The target, a bacterial isochorismatase family protein: MHEHWSASGFANTDLDFLLKQHHVSRVVLIGMRANTCIETTARFAQELGYHVTLIKDAIAAFRPEEMQATFELNAPTYAHAILTGEEFISGLPHAATSP

The starting nanobody: EVQLQASGGGLVQAGGSLRLSCAASGRTDSIFVTAWFRQAPGKEREFVTAILVAGGAKSYTDSVKGRFTISRDNAKNTVYLEMNSLKPEDTAVYYCATLLVYNGIYVTAGPYDFYWGQGTQVTVSS

Computed backbone of the complex, before any changes:
């Protein structure tokens, strides 16, 4: 992992290159902070051609206003799906593969 | 990276109970989802249950709802499958599998790519 100070998981890393080599087309994001690192990573992913899913109850911020700004205002402009953890987990049986 | 060790299988009579364990080691802080799958002889591997590490959301296939319970011990990085009221049709090799995040990102080519552990045999006799 390249060590650097960055708000995005993609900026100044070889992540996009590696993901495309493995034919990855979808990213699912969890963690914090909703309105900074998560949002920046998601917007990079969208611009780079990925389908972007946020798991809203596995994403956090420091203040309620930050969560509201993210999920009511910003995320609909870049996320293709905004799911709860339960919605995401319930979809796994359709996505399972053989070893 | 991550290693998964499934254990707790065995031979049990119908109506009995068994507890499976999936112990994770290595880069366990990257674990996003842990799931149990099973494969009976001559059949495709099928989903049984899963738990999302963040928040603990759970899902079960219909045939095990009410009989099986998935849980996680955060301190031990171990996921359990409590199996009750076992039936002969539950006979299978049970696999634990995990989805990993890298820098808060889970990625997939679709369908979702699980990292698989070794299986443990469960045999339910009448």
């Amino acid at each position: 992992m390249h060590e650097h100070w960055s708000a995005s998981g993609f900026a100044n890393t070889d992540l996009d290159f590696l993901l495309k080599q493995h034919h990855v087309s979808r990213v699912v994001l969890i963690g914090m902070r909703a309105n900074t690192c998560i949002e920046t990573t998601a917007r990079f992913a969208q611009e780079l051609g990925y389908h972007v899913t946020l798991i809203k109850d596995a994403i956090a911020a420091f203040r309620p206003e930050e969560m509201q700004a993210t999920f009511e205002l910003n995320a609909p402009t870049y996320a293709h799906a905004i799911l709860t953890g339960e919605e995401f987990i319930s979809g796994l049986p359709h996505a399972a593969t053989s070893p | 990276e991550v290693q998964l060790q499934a254990s707790g299988g065995g031979l049990v009579q119908a109506g009995g109970s068994l507890r499976l364990s999936c112990a994770a080691s290595g880069r366990t802080d990257s674990i996003f989802v842990t799931a149990w799958f099973r494969q009976a002889p001559g059949k495709e591997r099928e989903f049984v249950t899963a738990i999302l590490v963040a928040g603990g959301a759970k899902s079960y296939t219909d045939s095990v709802k009410g009989r099986f319970t998935i849980s996680r011990d955060n301190a031990k990085n171990t996921v359990y499958l409590e199996m009750n009221s076992l039936k002969p049709e539950d006979t299978a090799v049970y696999y634990c599998a995990t989805l990993l995040v890298y820098n808060g990102i889970y990625v997939t080519a679709g369908p979702y790519d699980f990292y698989w552990g070794q299986g443990t045999q469960v045999t339910v006799s009448s």

The site was largely hydrophobic. The nanobody's CDR3 ran along a target strand, making backbone hydrogen bonds to the target's Arg26, Val28 and, just beyond the strand, Ile30. Side chains from all three CDRs and the framework covered a helical patch formed by the target's Phe88, Ile89 and Leu92.

Nothing here was measured: structures and binding effects are all computational predictions. Residues are numbered sequentially along each chain, not by an antibody scheme, and each variant was built on and compared with the incumbent, the best design up to that point.

With G55V in CDR2, predicted binding was better than that of the starting design. The glycine had made no steady contact, whereas the valine packed against the target's Asp57 and Ala58, probably filling unused space beside that loop. The nanobody's Ala109 also gained a hydrogen bond to the backbone of target Ser25. This variant became the incumbent.

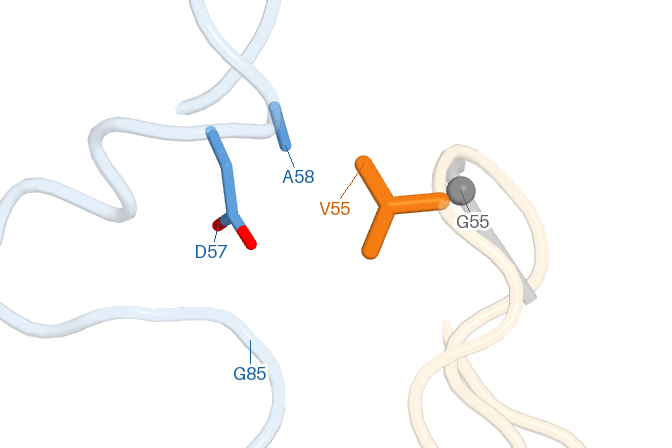
G55V beside the target's Asp57, Ala58 and Gly85, with the old side chain in gray, the new one in orange and target residues in blue. These views use one predicted model apiece and draw its polar contacts as dashes; the discussion ignores those that don't recur across predictions.

The G104L and F114T variant, both in CDR3, was predicted to be a far weaker binder. Leucine lost the glycine's backbone hydrogen bond to target Ile30, and threonine gave up the phenylalanine's packing on target Leu92. Both the strand pairing and the helical patch were affected, so either mutation could be responsible.

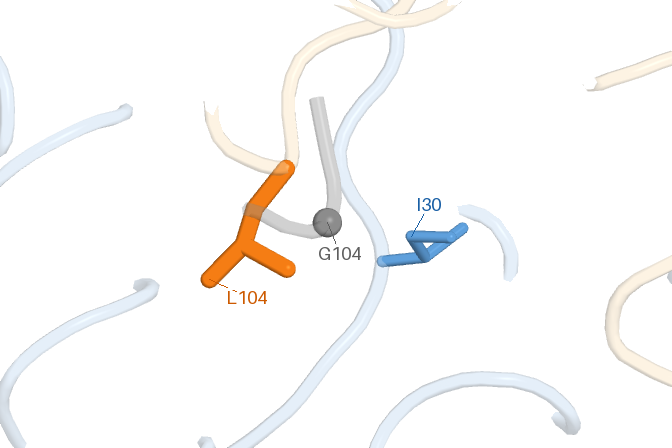
G104L near the target's Ile30.

Together, A50W and A57E in CDR2 and V107L in CDR3 were expected to lower affinity sharply. The complex could not be modelled reliably, leaving no new contacts to interpret. The alanines had sat against the target's Ile89, Gly85 and Glu86, so crowding by tryptophan or repulsion between glutamates is plausible, but only a guess.

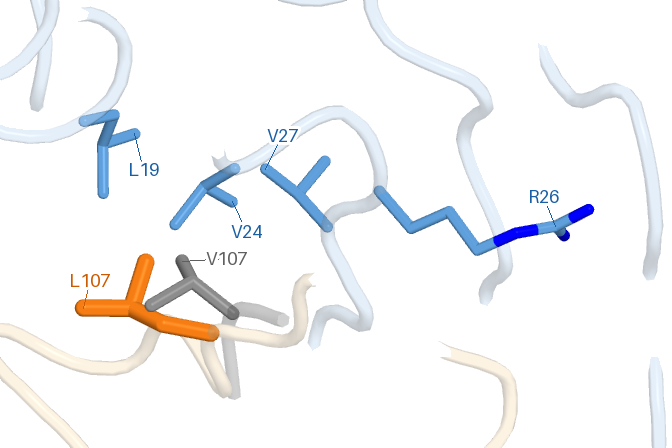
V107L with the target's Leu19, Val24, Arg26 and Val27.

After I105L in CDR3, computed binding was on par with the incumbent's. The side chain kept its contact with target Val27 and exchanged target Thr41 for Leu29. This spot apparently accepted either isomer, and the isoleucine stayed.

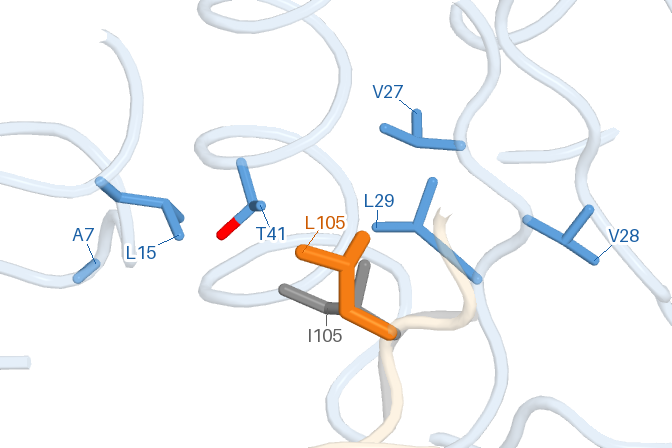
I105L among the target's Val27, Leu29 and Thr41.

The variant carrying G104V and I105V was modelled as a weaker binder. Position 104 again lost its hydrogen bond to target Ile30, and the shorter Val105 only grazed the target's Val27 and Thr41. Further along CDR3, the bonds to target Ser25 disappeared too, suggesting that the whole paired segment had loosened.

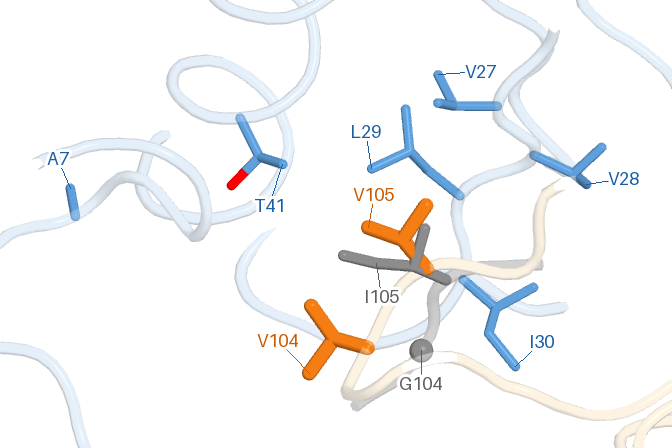
G104V and I105V beside the target's Val27, Leu29, Ile30 and Thr41.

V107D was expected to reduce affinity. The valine had nestled among the target's Leu19, Val24 and Val27; aspartate reached only Val24, and the nearby hydrogen bonds to target Ser25 were lost. A carboxylate is costly to strip of water, and these hydrophobic neighbors probably offered nothing in return.

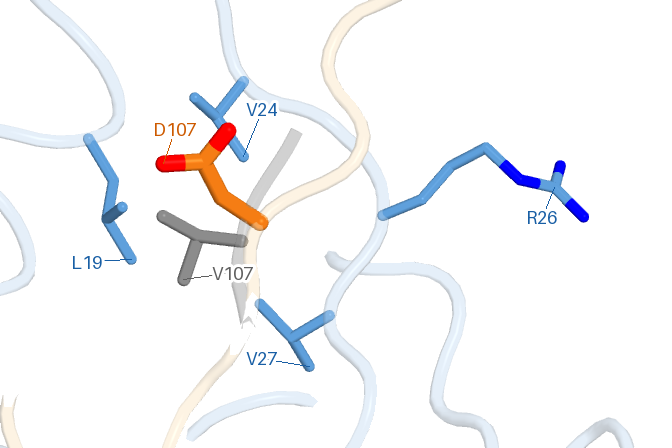
V107D facing the target's Leu19, Val24 and Val27.

With L99F, Y106G and V107L in CDR3, predicted binding was much worse. Glycine lost both the tyrosine's packing and its backbone hydrogen bond with target Val28. The nanobody's Leu107 shifted toward target Leu15, Phe99 found no steady partner, and the bond from Gly104 to target Ile30 broke. A flexible glycine in mid-strand is a likely culprit, though it was not tested alone.

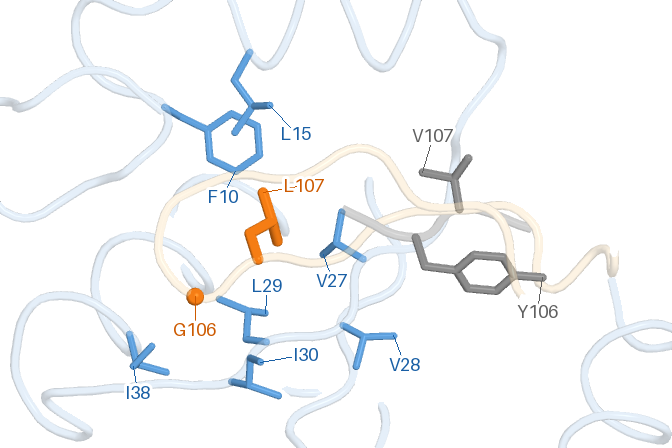
V107L and Y106G near the target's Leu15, Val27 and Val28, with the old binder laid onto the new pose.

The T108P variant was about level with the incumbent in modelled binding. Proline, which has no amide hydrogen, lost the threonine's backbone bonds to the target's Ser25 and Arg26, but still packed on Arg26 and added target Val28. The extra packing or rigidity may have compensated. The threonine was retained.

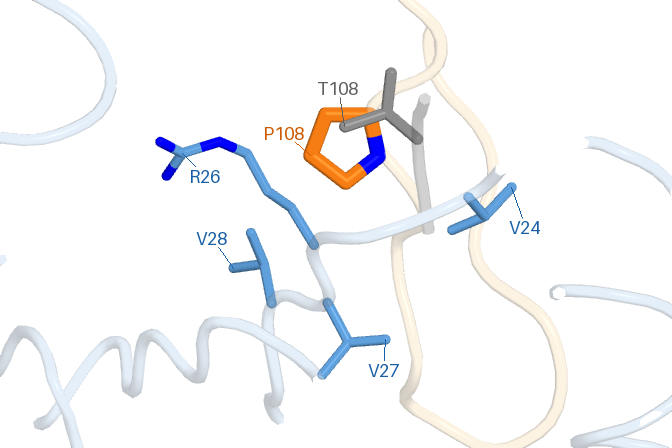
T108P against the target's Arg26 and Val28.

Y106F and D113E in CDR3 were together expected to raise affinity. Phenylalanine kept the tyrosine's packing and backbone bond with target Val28, so the hydroxyl seemed dispensable, while neither acid at 113 made steady contact. Elsewhere, the nanobody's Asn103 and Ile105 picked up target Trp5 and its Leu52 reached target Phe88, but other contacts lapsed, leaving no clear explanation. Both mutations were carried forward.

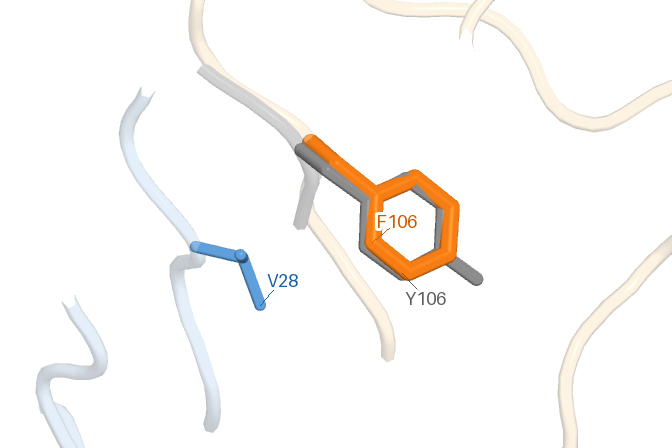
Y106F beside the target's Val28.

Following V33I in CDR1 and K58T in CDR2, computed binding was essentially unchanged. Isoleucine traded the valine's contact with target Ile89 for Phe88 and Leu92 on the same helix, and position 58 only brushed target Ile89 either way. It looked like an even exchange, and the pair was not kept.

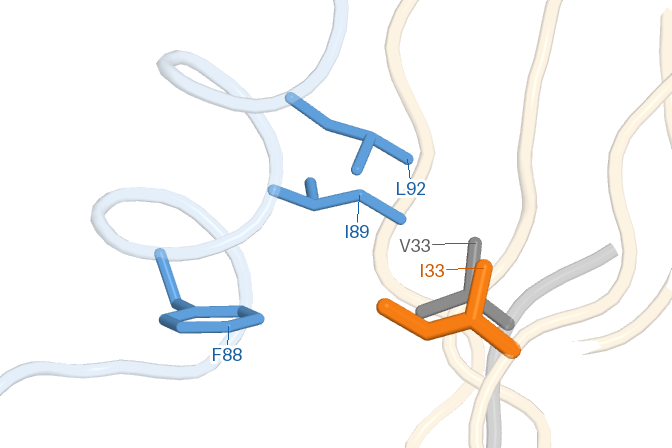
V33I against the target's Phe88, Ile89 and Leu92.

The V33L, G104N and T108Y variant was predicted to bind more weakly. Leucine covered more of the helical patch, but asparagine lost the backbone bond to target Ile30, and tyrosine left the target's Ser25 and Arg26 to pack on its Leu19. The nanobody shifted on the target, perhaps because the strand pairing had given way at both ends.

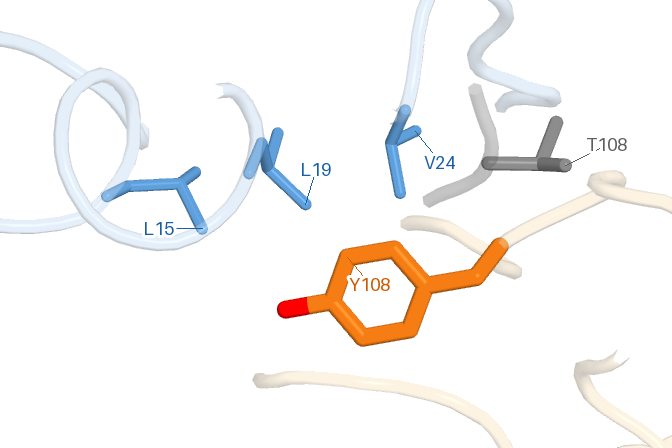
T108Y near the target's Leu15, Leu19 and Val24, with the old binder laid onto the new pose.

P111V in CDR3 was expected to leave affinity intact. The proline had no steady contact in the incumbent, and valine gained one with target Thr97, while the nanobody's contacts with target Trp5 disappeared. These peripheral interactions apparently counted for little or cancelled out, and the proline remained.

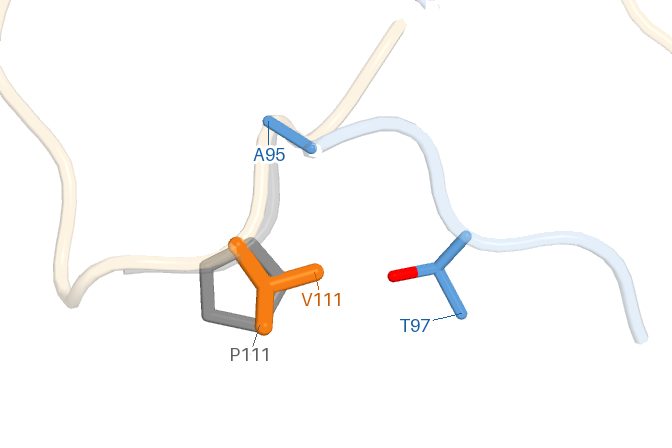
P111V near the target's Ala95 and Thr97.

With K58T, V107A and A109N, predicted binding was better than the incumbent's. The alanine at 109 had simply packed on target His23; asparagine kept that contact and hydrogen-bonded to the His23 backbone and to target Ser25. The smaller Ala107 held target Leu19 but let go of Val24, and Thr58 remained marginal. The new bonds are the most appealing explanation, although no variant isolated them. All three mutations entered the new incumbent.

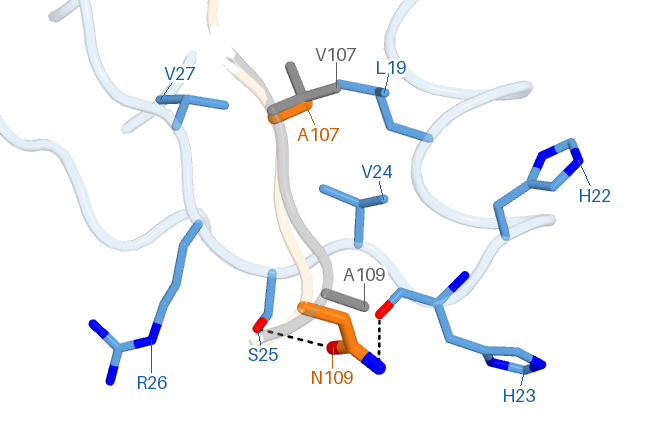
V107A and A109N beside the target's Leu19, His23, Val24 and Ser25.

The Y102D variant was indistinguishable from the incumbent in computed binding and was not adopted. Neither side chain at this CDR3 position touched the target steadily, which probably explains why a charge was tolerated here but not at 107.

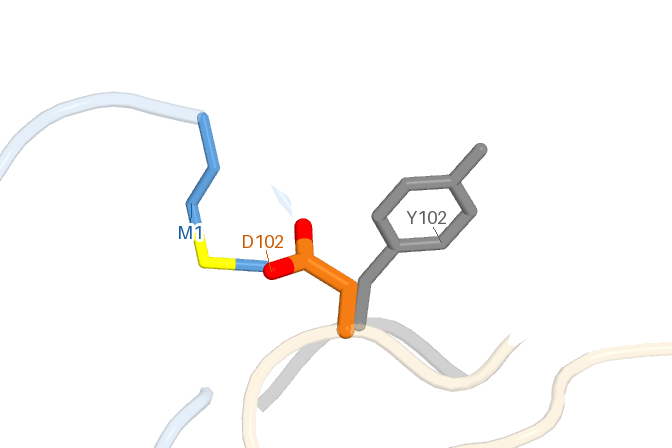
Y102D with the target's Met1.

F32I in CDR1 with S59A in CDR2 was expected to lower affinity greatly. The phenylalanine had bridged the target's Ile30, Ile55 and Phe88, whereas isoleucine reached only Ile30. Position 59 still packed on target Ile89, so the missing ring is the likelier cause, though the two mutations were not separated.

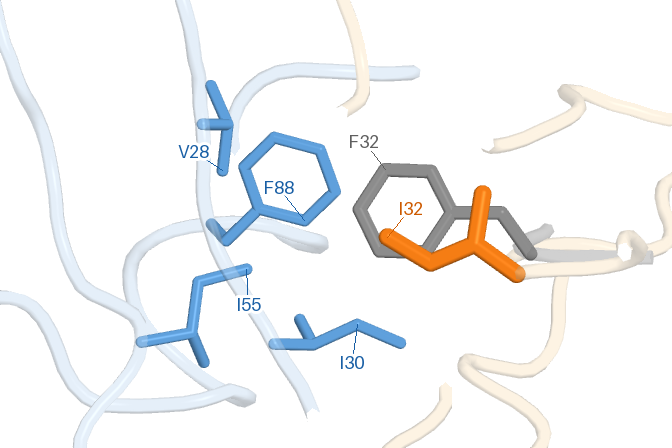
F32I among the target's Val28, Ile30, Ile55 and Phe88.

After F106S, modelled binding was far worse. Serine kept the backbone hydrogen bond to target Val28 but no longer packed against it, and the nanobody's Phe32 and Leu52 both lost target Ile55. Backbone pairing alone was evidently insufficient; the ring probably also supported the neighboring hydrophobic cluster.

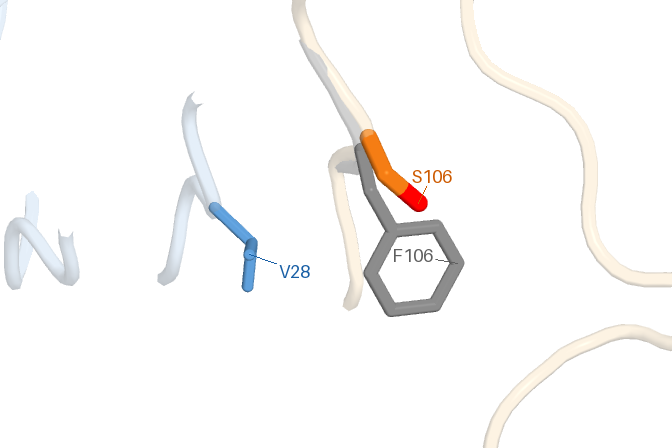
F106S beside the target's Val28.

The F32W variant was predicted to be a much weaker binder. Tryptophan kept all the phenylalanine's partners and added target Val28, while the nanobody's Leu52 lost target Ile55. The contacts hardly explain so large a drop, but the bigger ring may have strained a snug site.

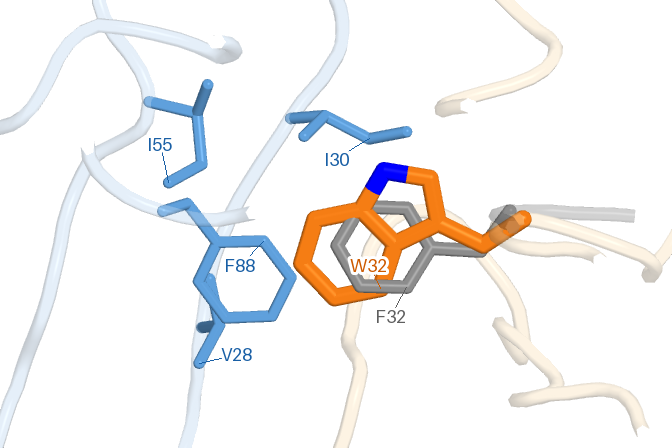
F32W among the target's Val28, Ile30, Ile55 and Phe88.

The best design overall carried G55V, K58T, Y106F, V107A, A109N and D113E. Its interface was modelled with confidence, and its predicted binding was far better than that of the starting nanobody.

Its sequence: EVQLQASGGGLVQAGGSLRLSCAASGRTDSIFVTAWFRQAPGKEREFVTAILVAVGATSYTDSVKGRFTISRDNAKNTVYLEMNSLKPEDTAVYYCATLLVYNGIFATNGPYEFYWGQGTQVTVSS

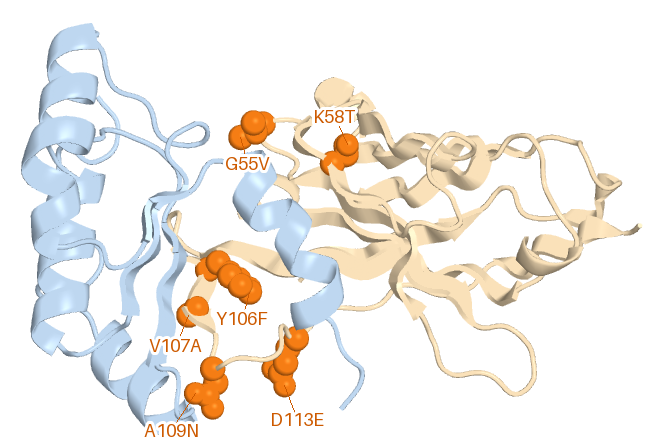
The whole final complex, with the target in pale blue, the nanobody in pale orange and side chains that differ from the start as orange spheres.

For this target, the predictions favor a CDR3 that pairs with the backbone from target Ser25 to Ile30 and adds hydrophobic packing on top. In the nanobody, that means glycine at 104, isoleucine or leucine at 105, an aromatic ring at 106 and a small nonpolar residue at 107, with Asn109 offering hydrogen bonds to the target's His23 and Ser25. They also favor phenylalanine at 32, between the target's Ile30, Ile55 and Phe88, and valine at 55, against the target's Asp57 and Ala58. The nanobody's Phe47, Tyr112 and Phe114 cover target Leu92, while its Val33, Ala50 and Ser59 meet target Ile89, although these were never varied singly. Positions 102 and 111 appear permissive.

The models argue against a negative charge at 107, a small residue at 106 and a larger ring at 32. Shrinking 32 or replacing Gly104 also looks risky, with the caveat that those mutations always came with others.